# Editing a minibinder against a DUF6452 family protein

An arginine on a loop is the most distinctive residue of this site on the DUF6452 family protein from *Profundicola chukchiensis*. Most of the remaining site consists of strands, where hydrophobic side chains lie beside a lysine and a glutamine.

Target sequence: MKYFIFILSVLTLLASCEEDDICLDGKTPQLYLKFQNQTPASEGRMDSLIVYRKEANGNFEMILAKAQLNAIDSAKVSLRIDEVNQTELILTTRRNEPALYDTLRINYDRNVVYGSKACGYKVNYIQTEYNITQQFFVDKEELDTNITNEEAPHLLLYY

Starting binder, 63 residues: DEKLVKEYEFDKNEYSEIYVEMEDDNFVAYVNGKKMIFSKSEYSLAEVFLKDGKFKLQLYKNQ

Here is the predicted structure of the unmutated complex.
């Protein structure tokens, strides 16, 4: 009788020990980019990607640098979390070649919701509008204008 | 006006993907899923690329 109550108490404690210590779920979603080659003359390979984000001080800072032996087909990048309605990104395959830089401007409404105890509040980005220059990228397809999770790509960029 | 201060090389035969993300006060490099952490107090820029059959991870400091 007393051992059954003890075992039940231990099982309850085990069930309550969880992710409150670290932020794993309920985070602000990243923009999920997908890339697809459309111009076969270049062998259709993008093996390097650098992303800069314009910060509150007006400077662009590197937020992602990626190299992949096979063509890069996706990337996830963080939008601004402060009280602005635009994130401006520079995407490039070559550092120090500004003629090949593309500027991606993402305009949105912020929807601030409770994420989790460990993460606090998160920002969802709704009614998103995507505008990109066409120096390296040649077209886009808007797959989801609501950036609320990272389960599927939001924006497809053709090169 | 950045000076290269540290470089890592990874053979393309052993590695297929390297990327660096900015997280808080760090550059966090993922080398086939393993983390390497570099403080932004020590480095101002991180770069990754493929050259001559090797992945290069380069860390720079402002002069």
């Amino acid at each position: 009788m007393k051992y059954f109550i003890f075992i039940l108490s231990v099982l309850t404690l085990l069930a309550s020990c969880e992710e409150d210590d670290i932020c794993l779920d309920g985070k602000t979603p990243q923009l999920y980019l997908k890339f697809q080659n459309q111009t076969p003359a270049s062998e259709g390979r993008m093996d390097s990607l650098i992303v800069y984000r314009k910060e509150a001080n007006g400077n662009f800072e590197m937020i992602l640098a990626k190299a992949q032996l096979n063509a890069i087909d996706s990337a996830k990048v963080s939008l601004r979390i402060d009280e602005v309605n635009q994130t401006e990104l520079i995407l490039t395959t070559r550092r120090n070649e500004p003629a090949l830089y593309d500027t991606l401007r993402i305009n949105y409404d912020r929807n601030v919701v409770y994420g989790s105890k460990a993460c606090g509040y998160k920002v969802n980005y709704i009614q998103t509008e995507y505008n990109i220059t066409q120096q390296f990228f040649v077209d886009k397809e808007e797959l989801d204008t609501n950036i609320t999770n990272e389960e599927a790509p939001h924006l497809l960029l053709y090169y | 006006d950045e000076k290269l201060v540290k470089e890592y090389e990874f053979d393309k035969n052993e590695y297929s993907e390297i990327y660096v993300e900015m997280e808080d006060d760090n550059f966090v490099a993922y080398v086939n899923g393993k983390k390497m952490i570099f403080s932004k107090s020590e480095y101002s820029l991180a770069e990754v690329f493929l050259k001559d059959g090797k992945f290069k991870l380069q860390l720079y400091k402002n002069q």

Every structure and outcome here comes from computation, with nothing measured at the bench. Each round edits the parent, meaning the best binder so far, and is compared with it.

## Round 1

What do E17M and L45Y, in the binder's second and fifth strands, do together?

Prediction: The pair greatly destabilizes the complex. In the parent, E17 rests against target K66 and L45 against target R95. The variant cannot be placed reliably. Losing an acid beside lysine or crowding the arginine could be responsible, but neither edit is tested alone.

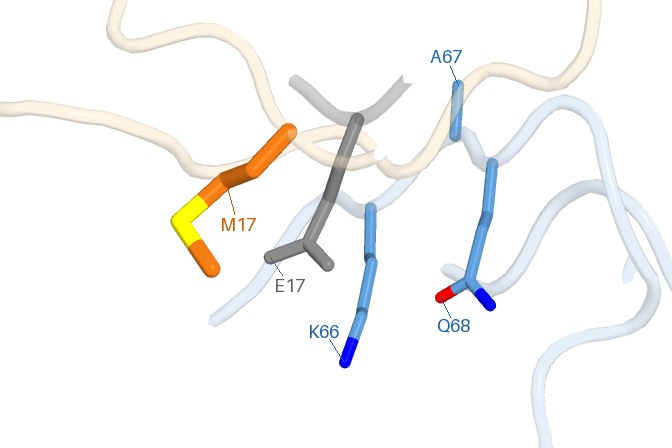
E17M on the parent's pose near target K66, A67 and Q68, with the old side chain gray, the new one orange and target residues blue, as in all close-ups. Dashes in these pictures mark polar contacts in a single prediction; some don't hold up in repeat predictions, and the text doesn't count them.

## Round 2

How does E21D, which shortens an acid in the second strand, fare?

Prediction: It ranks lower. Binder E21 only grazes target Q30, I63, L64 and K76, so its contacts hardly explain why the variant's placement becomes uncertain. Aspartate's poor fit in strands may contribute.

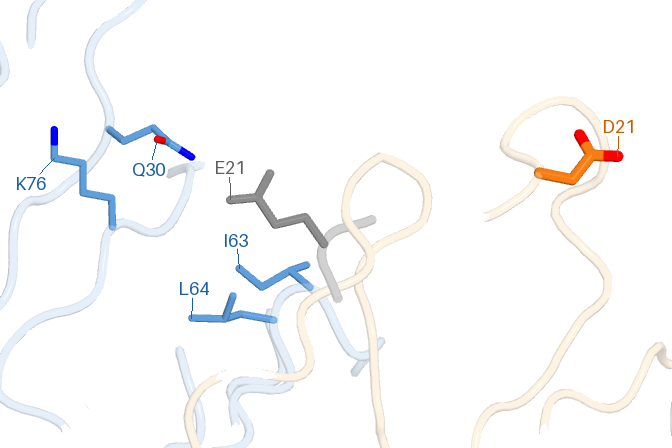
E21D on the parent's pose, near target Q30, I63, L64 and K76.

## Round 3

What follows from E47S in the fifth strand?

Prediction: A weaker binder is expected. Binder E47 lies against target R95 and forms a salt bridge with it. Serine offers neither the charge nor much surface, and no dependable pose emerges.

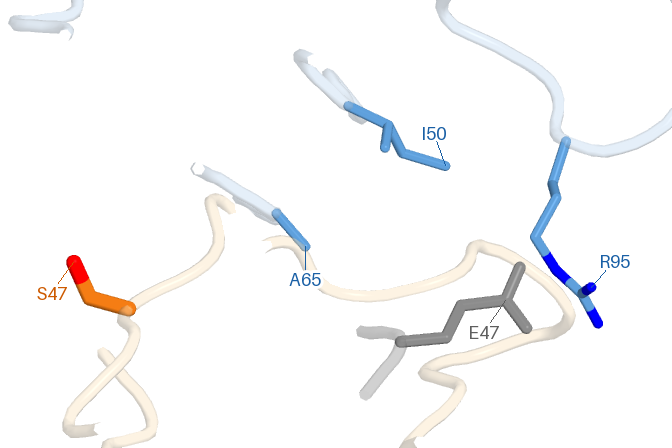
E47S on the parent's pose, near target I50, A65 and R95.

## Round 4

How does the third strand respond to F27H?

Prediction: The ranking is essentially unchanged, and the parent stays. Binder F27 leans on target M62, whereas the more polar histidine makes no lasting contact. Elsewhere, binder E2 gains a salt bridge to target R95, which may offset the loss.

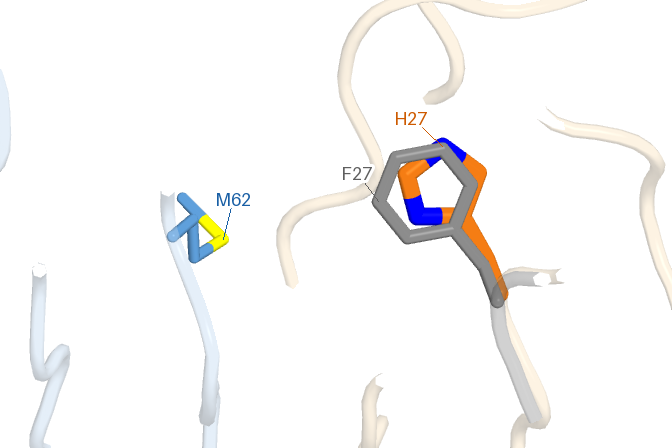
F27H beside target M62.

## Round 5

What happens when V48A trims a side chain in the fifth strand?

Prediction: The variant ranks about level and is not adopted. Binder V48 covers target A65, K66 and A67. With alanine, the binder sits differently and residue 48 makes a backbone hydrogen bond to target A65, apparently an even exchange.

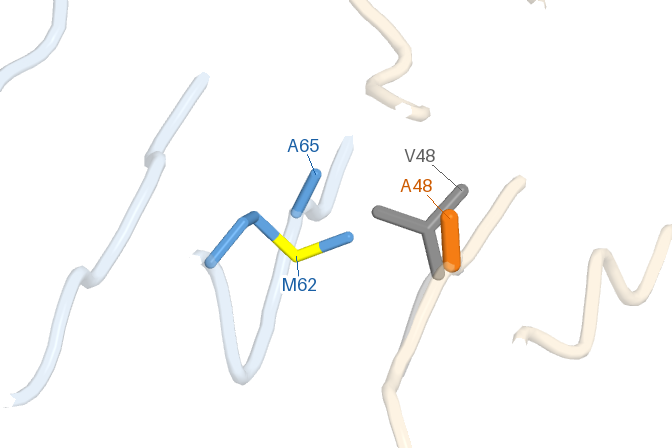
V48A near target M62 and A65, with the old binder laid onto the new pose.

## Round 6

What does an aromatic ring bring in E47Y?

Prediction: It stabilizes the complex, giving a new parent. Tyrosine gives up the glutamate's salt bridge but still touches target R95, reaches target I50 and Y52, and hydrogen-bonds to Y52. Binder E2 now pairs with R95, while binder L45 leaves it. The broader contact plausibly accounts for the gain.

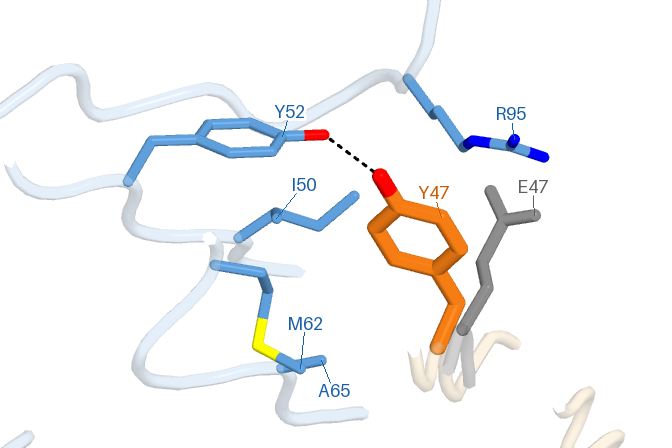
E47Y among target I50, Y52, M62, A65 and R95.

## Round 7

How do S39D in the fourth strand and the reversal Y47E combine?

Prediction: They impair binding. Binder residue 39 has no persistent target contact in either form. E47 recovers its salt bridge to target R95 and touches target I50, but loses target Y52. Binder L45 returns to R95, and binder V48 gains a backbone hydrogen bond to target S48. Losing the ring is the likelier cause, though S39D may contribute.

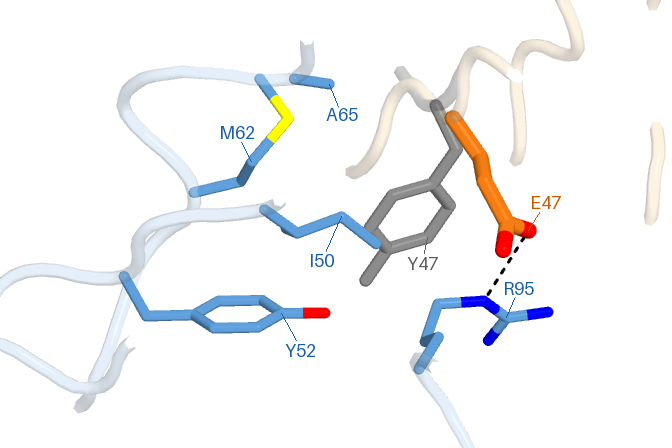
Y47E among target I50, Y52, M62, A65 and R95.

## Round 8

What is the effect of F55R in the sixth strand?

Prediction: The variant ranks far lower. Binder F55 lies across target A67, Q68 and L69, a largely nonpolar patch. A flexible, charged arginine probably cannot replace that flat hydrophobic face, and the binder finds no convincing position.

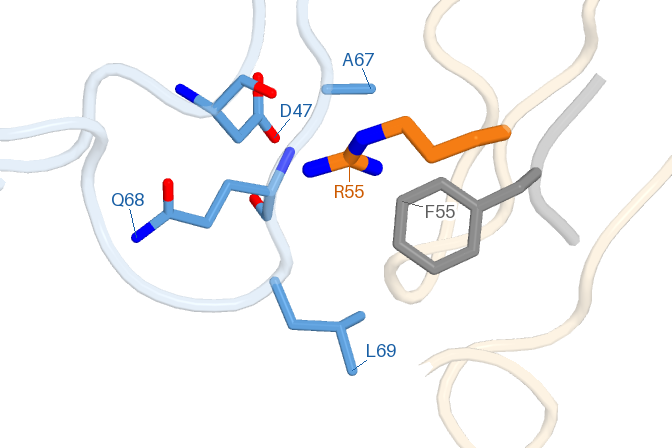
F55R on the parent's pose, near target D47, A67, Q68 and L69.

## Round 9

How does V48A fare in a parent carrying Y47?

Prediction: Here it impairs binding. Valine's contact with target A65 and K66 again gives way to a backbone hydrogen bond with A65 in an altered pose. That arrangement may suit the neighboring binder Y47 less well than it suited glutamate.

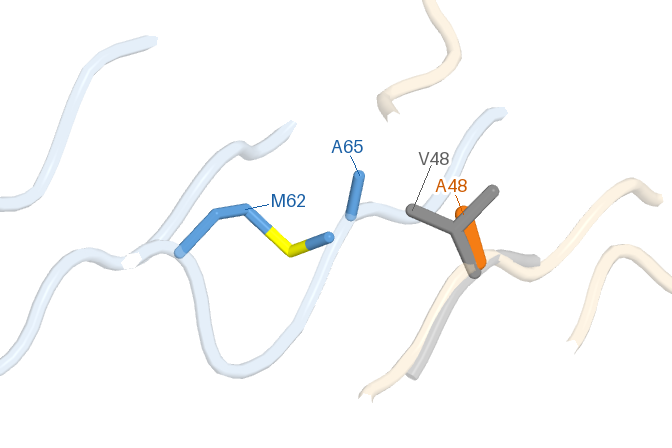
V48A near target M62 and A65, with the old binder laid onto the new pose.

## Round 10

What does A46H do in the fifth strand?

Prediction: A much weaker binder is expected. Binder A46 just brushes target M62 and A65, and the histidine variant has no trustworthy pose. There may be too little room for a ring, so light contact need not mean free space.

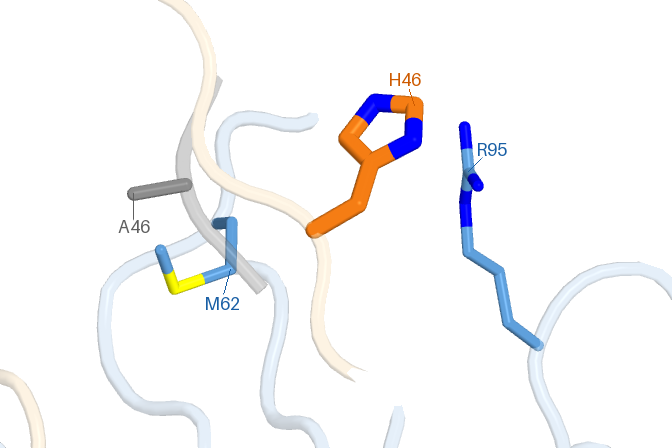
A46H on the parent's pose, near target M62 and R95.

## Round 11

What comes of V20G in the second strand?

Prediction: It severely destabilizes the complex. Binder V20 makes a backbone hydrogen bond with target A65, part of the pairing between the two proteins' strands. Glycine retains the necessary atoms, yet the pose becomes uncertain, perhaps because branched valine helps keep the strand extended.

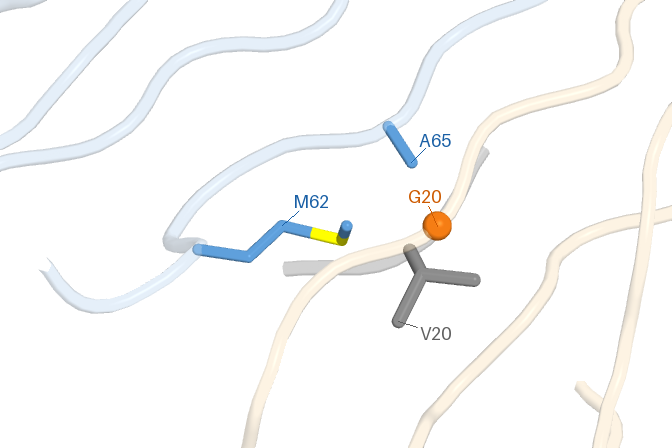
V20G near target M62 and A65.

## Round 12

How does the binder take K12N in a loop together with V20M?

Prediction: The pair ranks far below the parent. Binder K12 had touched target L69, and V20 had paired with target A65. The variant cannot be positioned reliably. Given round 11, losing valine's compact, branched shape is a reasonable suspect, but K12N cannot be excluded.

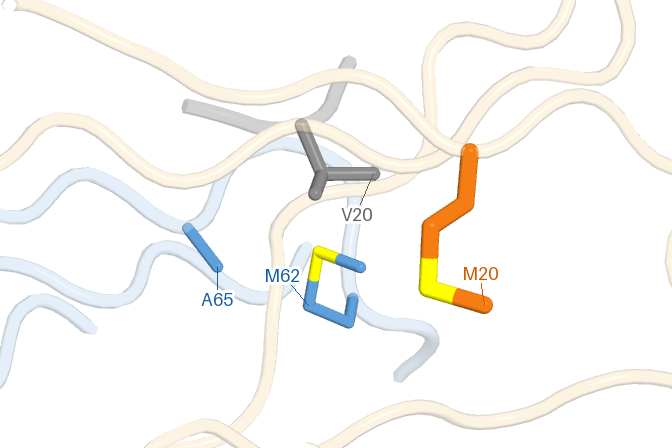
V20M on the parent's pose, near target M62 and A65.

## Round 13

What happens when Y47T replaces the ring with a small, branched side chain?

Prediction: Binding improves, and T47 is carried forward. Tyrosine's contacts with target I50, Y52 and R95 disappear. Threonine instead meets target M62, which binder F27 leaves, while binder E17 gains a salt bridge to target K66. Threonine's methyl group and preference for strands may explain why it fares differently from serine.

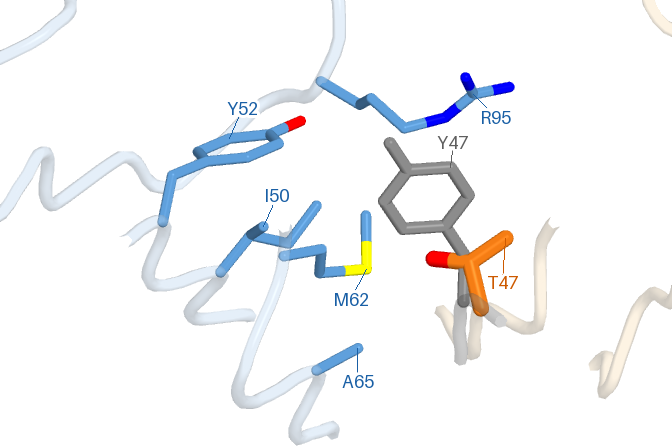
Y47T among target I50, Y52, M62, A65 and R95.

## Round 14

What do the neighboring second-strand edits I18V and Y19E accomplish?

Prediction: Together they stabilize the complex and enter the parent. Binder V18 preserves isoleucine's backbone hydrogen bond to target A67. E19 lies along target L64 and K66 as tyrosine did, and adds a salt bridge to K66 as binder E17 loses contact with it. Position 19 may place the acid better, although neither edit is isolated.

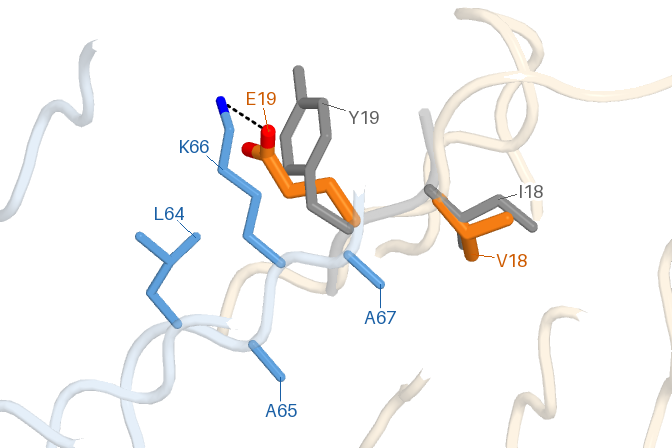
I18V and Y19E beside target L64, A65, K66 and A67.

## Round 15

How does a larger aromatic residue fare in F55W?

Prediction: It greatly impairs binding. Phenylalanine sits on target A67, Q68 and L69, but tryptophan ends up against target M62 in a different pose. The original patch probably cannot accommodate the double ring.

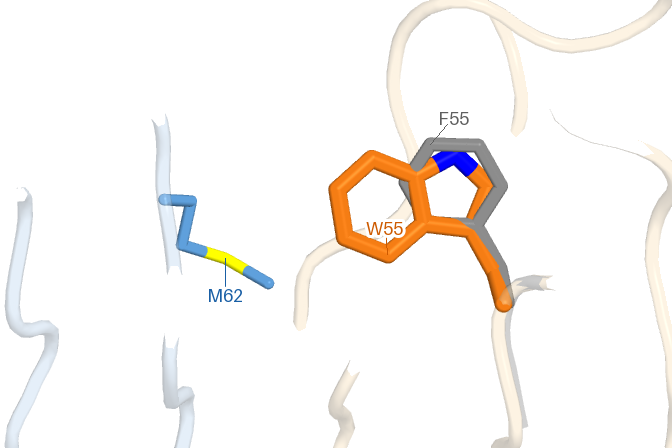
F55W near target M62, with the old binder laid onto the new pose.

## Round 16

What is the combined effect of the loop edits K12A and N13D with E21V?

Prediction: The ranking hardly moves, so none is kept. Binder A12 has only a trace of lysine's contact with target L69, and residue 13 still makes no lasting contact. V21 skims target I63 and L64 as glutamate did, suggesting that charge there is dispensable.

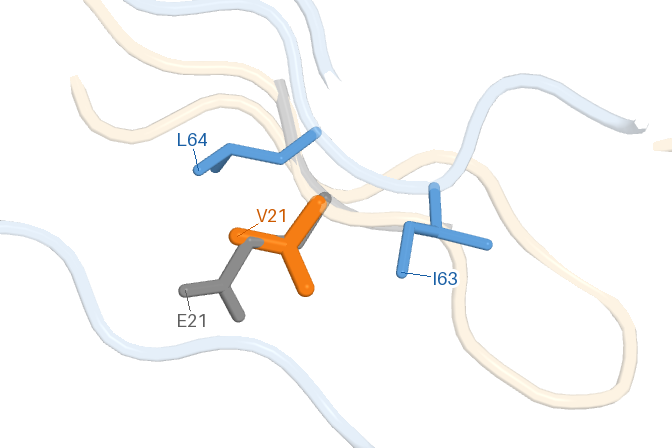
E21V beside target I63 and L64.

## Round 17

What difference does one hydroxyl make in F55Y?

Prediction: The complex is strongly destabilized. Phenylalanine's fit against target A67, Q68 and L69 gives way to an uncertain pose. The hydroxyl may clash or be buried without a partner. With arginine and tryptophan, this points to a position selective for both size and polarity.

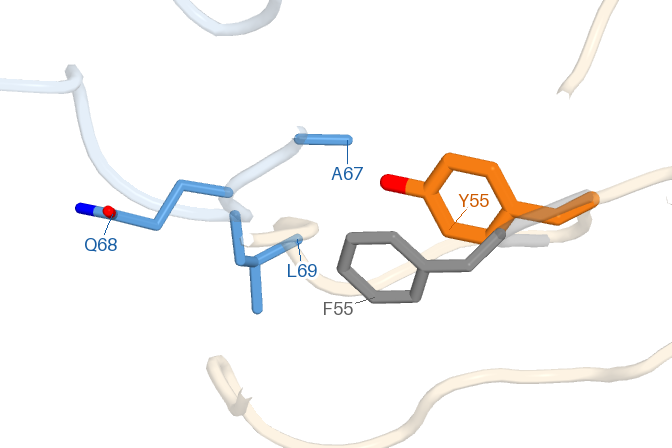
F55Y on the parent's pose, near target A67, Q68 and L69.

## Round 18

What results from shrinking side chains with K12A, E17S and V48A?

Prediction: A stronger binder is expected, and it becomes the parent. Each edited residue makes lighter contact: binder A12 with target L69, S17 with target A67 and Q68, and A48 with target A65 and A67. Binder L50 newly reaches target D47. Less bulk may let the surfaces settle together, but no single edit earns the credit, and V48A alone did not help earlier parents.

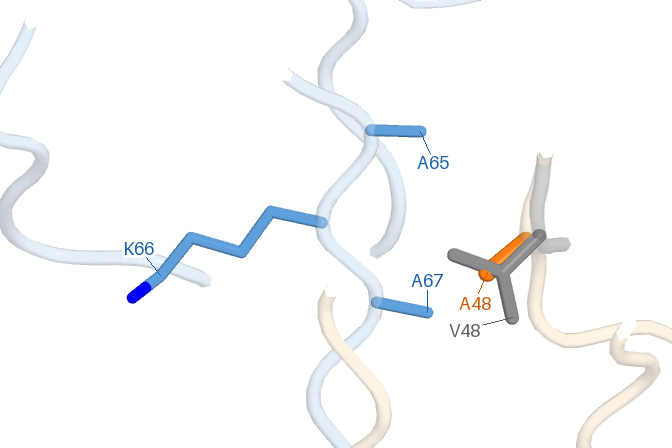
V48A beside target A65, K66 and A67.

## Round 19

How does E2F in the first strand change things?

Prediction: It ranks lower and is set aside. Binder E2 forms a salt bridge to target R95, while phenylalanine finds no stable partner. Binder T47 also loses target M62, and binder L50 loses target D47 and L69. The charge pair may therefore help seat the wider interface.

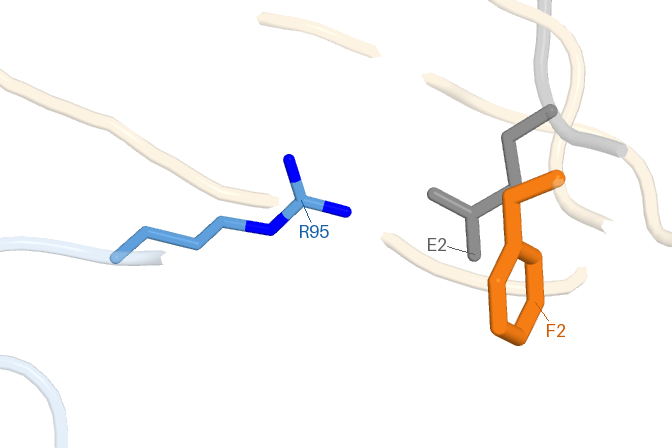
E2F near target R95.

## The resulting design

The overall best comes from round 18 and carries K12A, E17S, I18V, Y19E, E47T and V48A. It ranks far above the start, with a confidently predicted interface.

Final sequence: DEKLVKEYEFDANEYSSVEVEMEDDNFVAYVNGKKMIFSKSEYSLATAFLKDGKFKLQLYKNQ

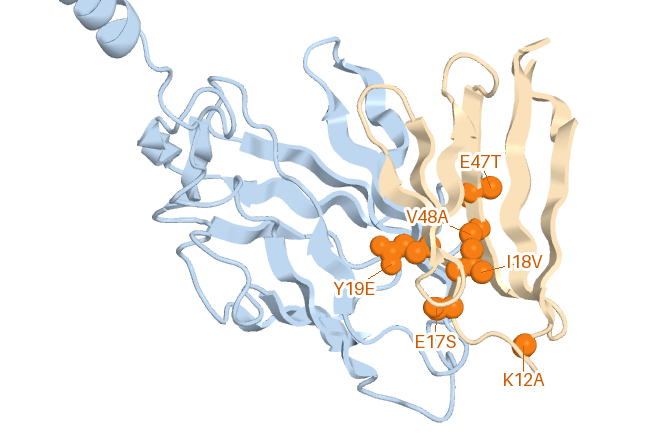
The whole final complex, with the target pale blue, the binder pale orange and side chains that differ from the start as orange spheres.

## What this target wants

The predictions favor a binder strand paired with the target's backbone: binder S16, V18, V20 and M22 hydrogen-bond to target L69, A67, A65 and I63, respectively. Valine is favored at position 20, probably for its branched shape.

Around that pairing, they favor phenylalanine at binder position 55, over target A67, Q68 and L69. Binder M22, L45 and T47 gather on target M62, with threonine the best residue tried at 47. Binder L50 touches target D47 and L69 and makes a backbone hydrogen bond to target S48. Acids at binder positions 2 and 19 complement target R95 and K66, and binder Y60 also hydrogen-bonds to R95. Small residues at binder positions 12, 17 and 48 are favored as a set.

The predictions argue against arginine, tryptophan or tyrosine at binder position 55, glycine and possibly methionine at 20, histidine at 46, aspartate at 21, serine at 47, and replacing the acid at 2 with phenylalanine.